Researcher: The target is tRNA(adenine(34)) deaminase from Desulfobacterales.

Target sequence: MQQHDRDEAFMGAALGQAEKALEAGEFPVGCVIAAHPEIVASGGRRASSGPAANEIDHAEITALKRLYESRYPGSRRELTMYVTMEPCLMCYGAALIAGIGRIVYAYEDVMGGGTACRLEVLAPLYKNAEIRIIPHVLREQSLALFCRFFSDPQNTYLQGTLLAEYTLCQK

Starting minibinder sequence: SNELRLQGLEIAIARSEERVEQAEADGEPELAAYYRRGLERDFRRPYAKLRRYARKLANGEPTDDPDDQ

Modeller: All structures here are computed, and the effects on binding are predicted from them rather than measured.

Researcher: What does F43Y, in the binder's second helix, do?

Modeller: It ranks about level with the starting design, so F43 stays. The phenylalanine rests against the target's E108 and H136, and tyrosine hydrogen bonds to them while still touching E108. Elsewhere, binder R5 and A12 gain contacts, while binder R15 and R19 lose polar ones. These changes may offset each other.

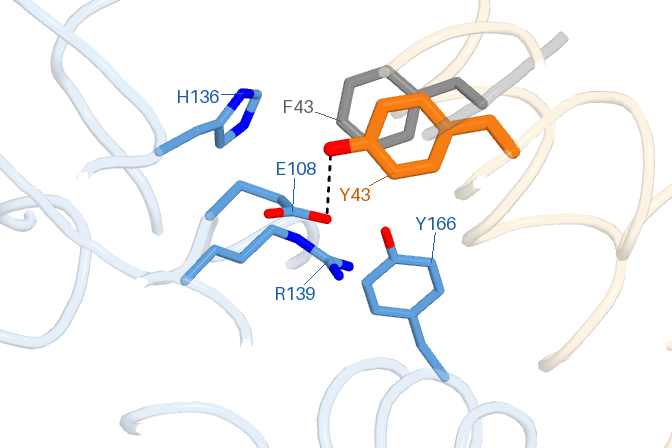
Binder F43Y near target E108, H136 and R139, with the old side chain in gray, the new one in orange and target residues in blue. Here and below, any dashes link polar atoms that lie close in one sampled model; a bond that most other predictions lack is treated as absent in the text.

Researcher: And Q7E, in the first helix?

Modeller: Predicted binding is essentially unchanged, and the substitution is left out. Glutamine and glutamate are similar in shape, and each lies against the target's L162, which suggests that this contact is indifferent to the added charge.

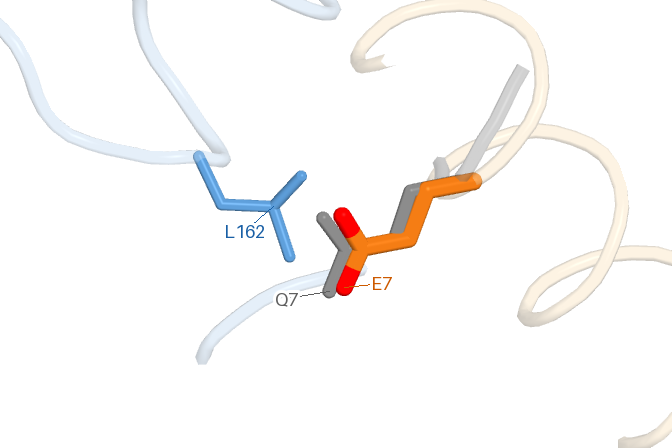
Binder Q7E beside target L162.

Researcher: How does R5I, near the start of that helix, fare?

Modeller: It is a far poorer predicted binder. The arginine lies along the target's C169 and Q170 and hydrogen bonds to the backbone of C169. Isoleucine's short, branched side chain cannot make that bond, but the mutant cannot be placed reliably on the target, so its contacts are unknown.

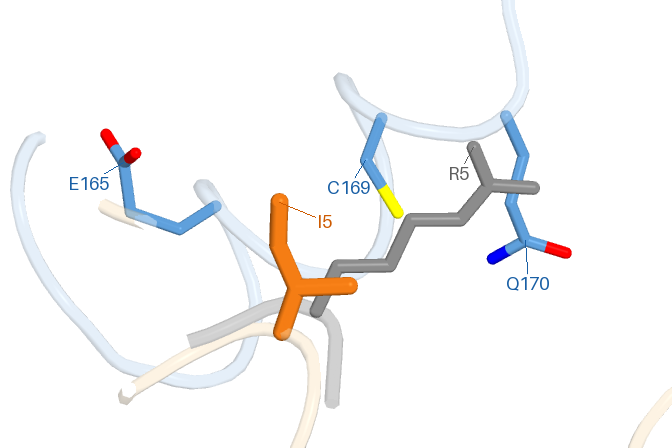
Binder R5I with target E165, C169 and Q170.

Researcher: What about R15Y, further along the first helix?

Modeller: That mutant ranks lower. The arginine forms a salt bridge with target E86, hydrogen bonds to the backbone of target D109 and touches target A116. Tyrosine retains only the A116 contact, so a neutral ring seems a poor substitute for a positive charge in this acidic patch.

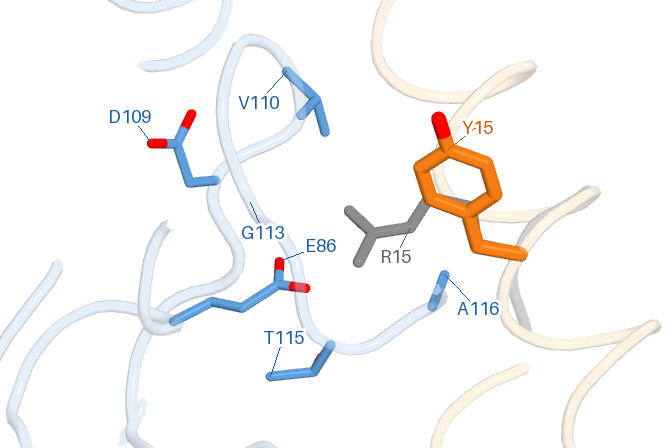
Binder R15Y with target E86, D109 and A116.

Researcher: Back at binder position 5, what happens with R5V?

Modeller: It brings a predicted loss. Valine still touches target C169, but the backbone hydrogen bond and the contact with target Q170 disappear. Together with isoleucine, it suggests that a branched hydrophobic group cannot replace arginine's reach and polar tip.

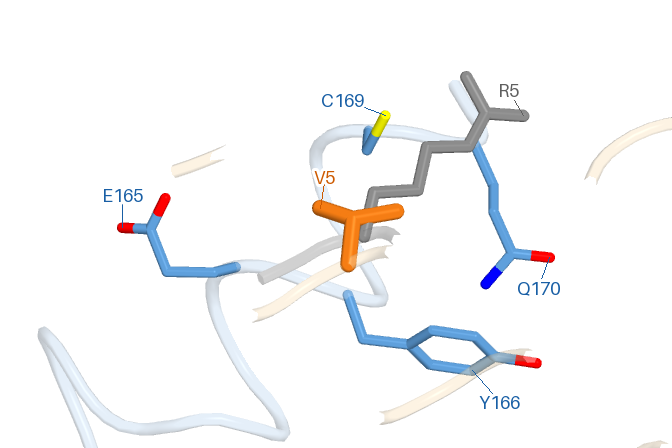
Binder R5V with target E165, C169 and Q170.

Researcher: How does R15F compare with the best design so far?

Modeller: It ranks far lower, leaving the starting design in front. Phenylalanine keeps the contact with target A116 but gives up the bonds to target E86 and D109. Binder R19 also loses its salt bridge to E86 and now touches target P135, while binder Y34 loses its hold on P135. This wider disturbance may explain the size of the drop.

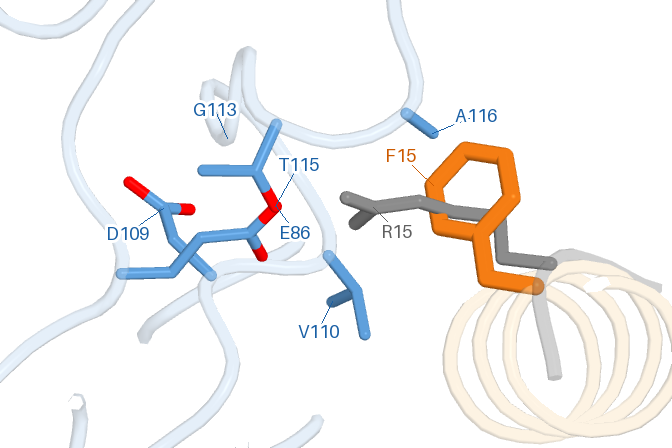
Binder R15F with target E86, D109 and A116.

Researcher: What does E28D do, in the loop between the binder's helices?

Modeller: The ranking hardly moves, and E28 is retained. Aspartate is shorter than glutamate but makes the same salt bridge to the target's R132, so either length appears adequate.

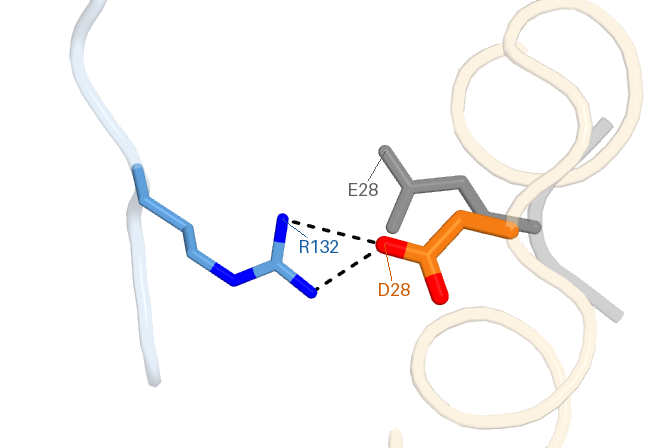
Binder E28D beside target R132.

Researcher: And G8W, in the first helix?

Modeller: The predicted loss is large. The glycine only grazes the target's V110, L162 and Y166. No dependable bound arrangement emerges with tryptophan, so the reason is uncertain, but the helix may sit too close to the target here to fit a bulky ring.

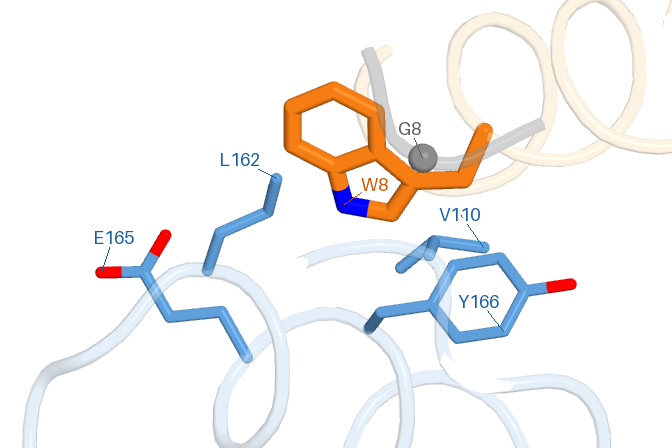
Binder G8W with target V110, L162 and Y166.

Researcher: What about its neighbour, with L9Y?

Modeller: This mutant is a better predicted binder and becomes the best design so far. Leucine sits against the target's Y166, and tyrosine keeps that contact while extending to target C169. Binder R5 also gains packing and a salt bridge with target E165, although binder R19 loses its salt bridge to target E86. The larger ring plausibly improves the fit along this target helix.

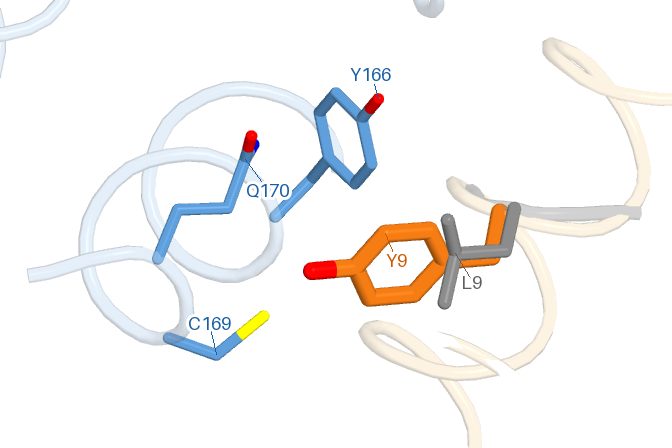
Binder L9Y with target Y166, C169 and Q170.

Researcher: With L9Y carried forward, what does R19Y in the same helix do?

Modeller: It makes no appreciable difference to the ranking, so R19 stays. In this design the arginine hydrogen bonds to target T115. Tyrosine does too, adds a bond to target Y105, and nestles against target A116, I133 and P135. Meanwhile, binder Y9 loses touch with target C169, which may cancel any benefit. Extra contacts at one position need not improve the whole design.

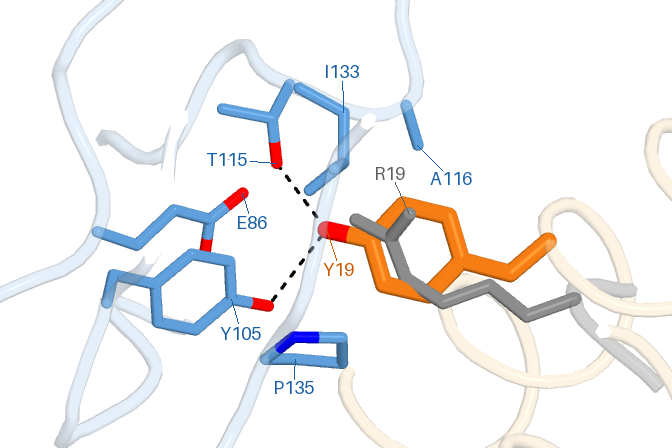
Binder R19Y with target Y105, T115, A116, I133 and P135.

Researcher: How does E28P fare in the loop?

Modeller: It ranks below the best design so far. The salt bridge to target R132 is gone, and proline finds no lasting contact in its place. Since aspartate is tolerated, the missing charge is a likely cause, though proline could also alter the loop's shape.

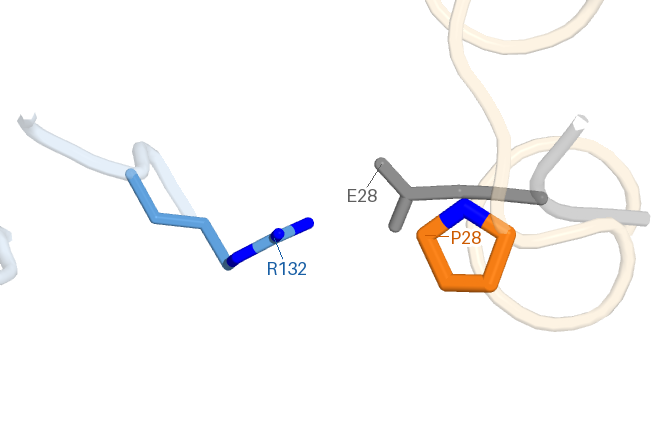
Binder E28P beside target R132.

Researcher: What happens with A12K, in the first helix?

Modeller: The result is a much poorer predicted binder. The alanine just brushes the target's V110 and Y166, and how the lysine mutant would sit is unresolved. Binder A12 is one helical turn from G8, so this face may have little room for long side chains.

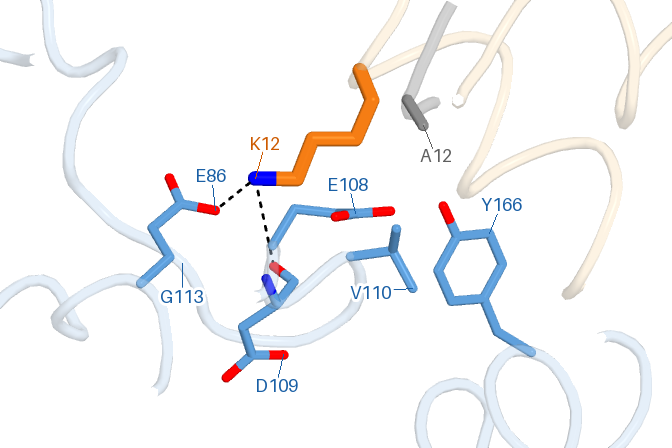
Binder A12K with target E108, D109, V110 and Y166.

Researcher: And F43M, in the second helix?

Modeller: There is neither a clear predicted gain nor a loss, and F43 remains. Methionine preserves the packing against target E108 but not against target H136. An aromatic ring therefore seems dispensable here.

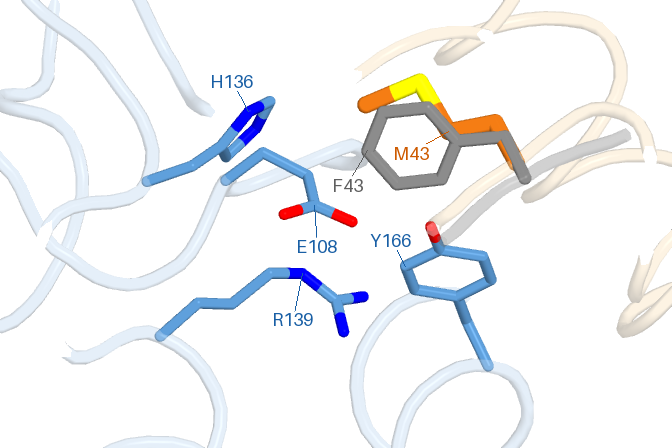
Binder F43M with target E108, H136 and R139.

Researcher: What does R15A do?

Modeller: It lowers the ranking. In the best design so far, the arginine pairs with target E86 and hydrogen bonds to target T115, whereas alanine makes no persistent contact. A small residue also costs something, so crowding alone is unlikely to explain the losses at this position.

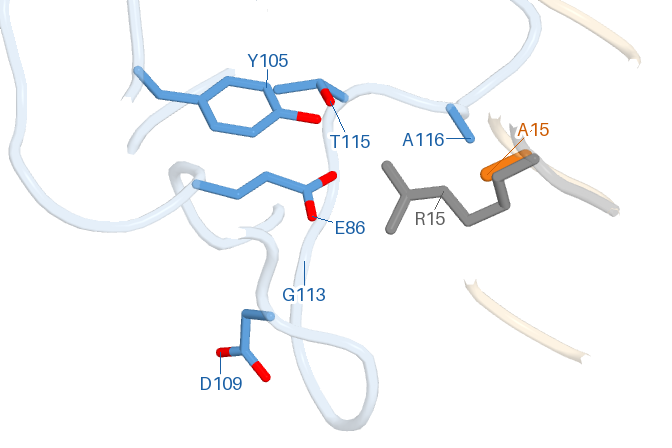
Binder R15A with target E86, T115 and A116.

Researcher: And R15W?

Modeller: That is a predicted loss as well. Tryptophan leans on the target's G113 and A116 but lacks the salt bridge to E86 and the hydrogen bond to T115. Every replacement tried at binder position 15 removes the charge and ranks lower, which points to the pairing with target E86 as important.

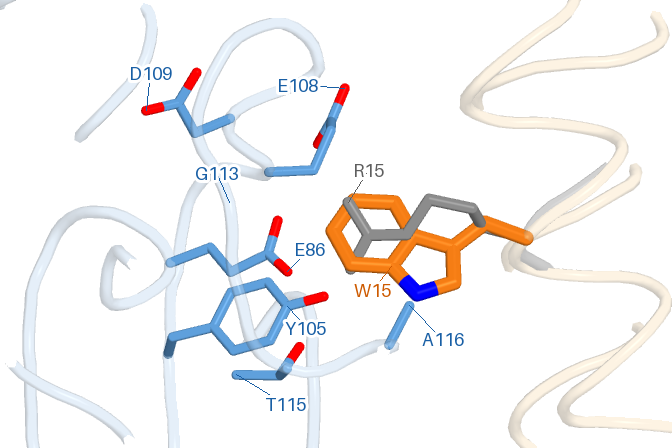
Binder R15W with target E86, G113, T115 and A116.

Researcher: How does Y35L, in the second helix, compare?

Modeller: It ranks higher and is carried forward. Tyrosine hydrogen bonds to the backbone of target I133 and rests on target P135. Leucine gives up the bond but keeps the P135 contact, and binder R19 now settles against P135 too. The smaller hydrophobic side chain may allow a snugger fit around the proline, though the contacts do not fully explain the gain.

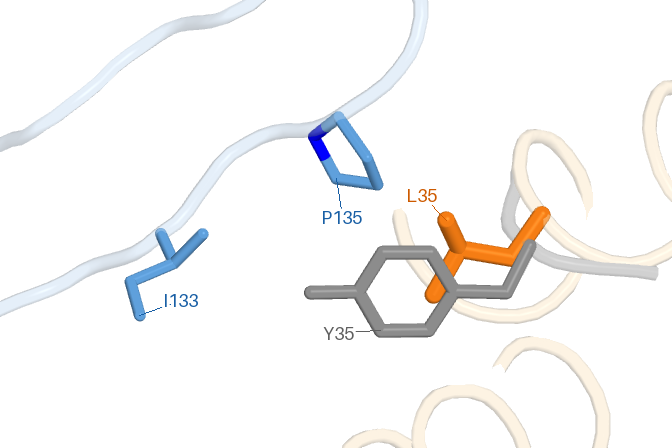
Binder Y35L with target I133 and P135.

Researcher: Which design is best overall?

Modeller: The one combining L9Y and Y35L, which ranks far above the start and has a confidently predicted interface.

Its sequence is: SNELRLQGYEIAIARSEERVEQAEADGEPELAAYLRRGLERDFRRPYAKLRRYARKLANGEPTDDPDDQ

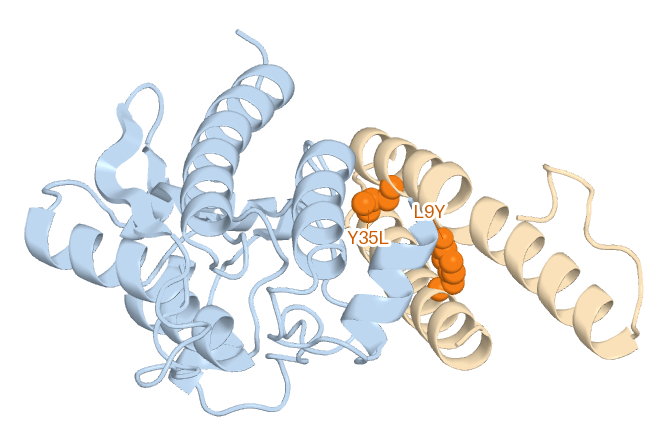
The whole final complex, with the target in pale blue, the binder in pale orange and the substituted binder side chains Y9 and L35 as orange spheres.

Researcher: So what does this target want from a binder?

Modeller: On the binder's first helix, the predictions favor arginine at 15 to pair with target E86, arginine at 5 to reach target E165 and C169, and tyrosine over leucine at 9 to cover target Y166 and C169. They also favor an acidic residue at binder position 28, facing target R132, and leucine over tyrosine at 35, against target P135.

Other binder positions look more forgiving: glutamine or glutamate at 7, arginine or tyrosine at 19, and phenylalanine, tyrosine or methionine at 43. The predictions argue against short, branched side chains at 5, uncharged ones at 15 and proline at 28, and they favor keeping 8 and 12 small where the helix passes target V110 and Y166.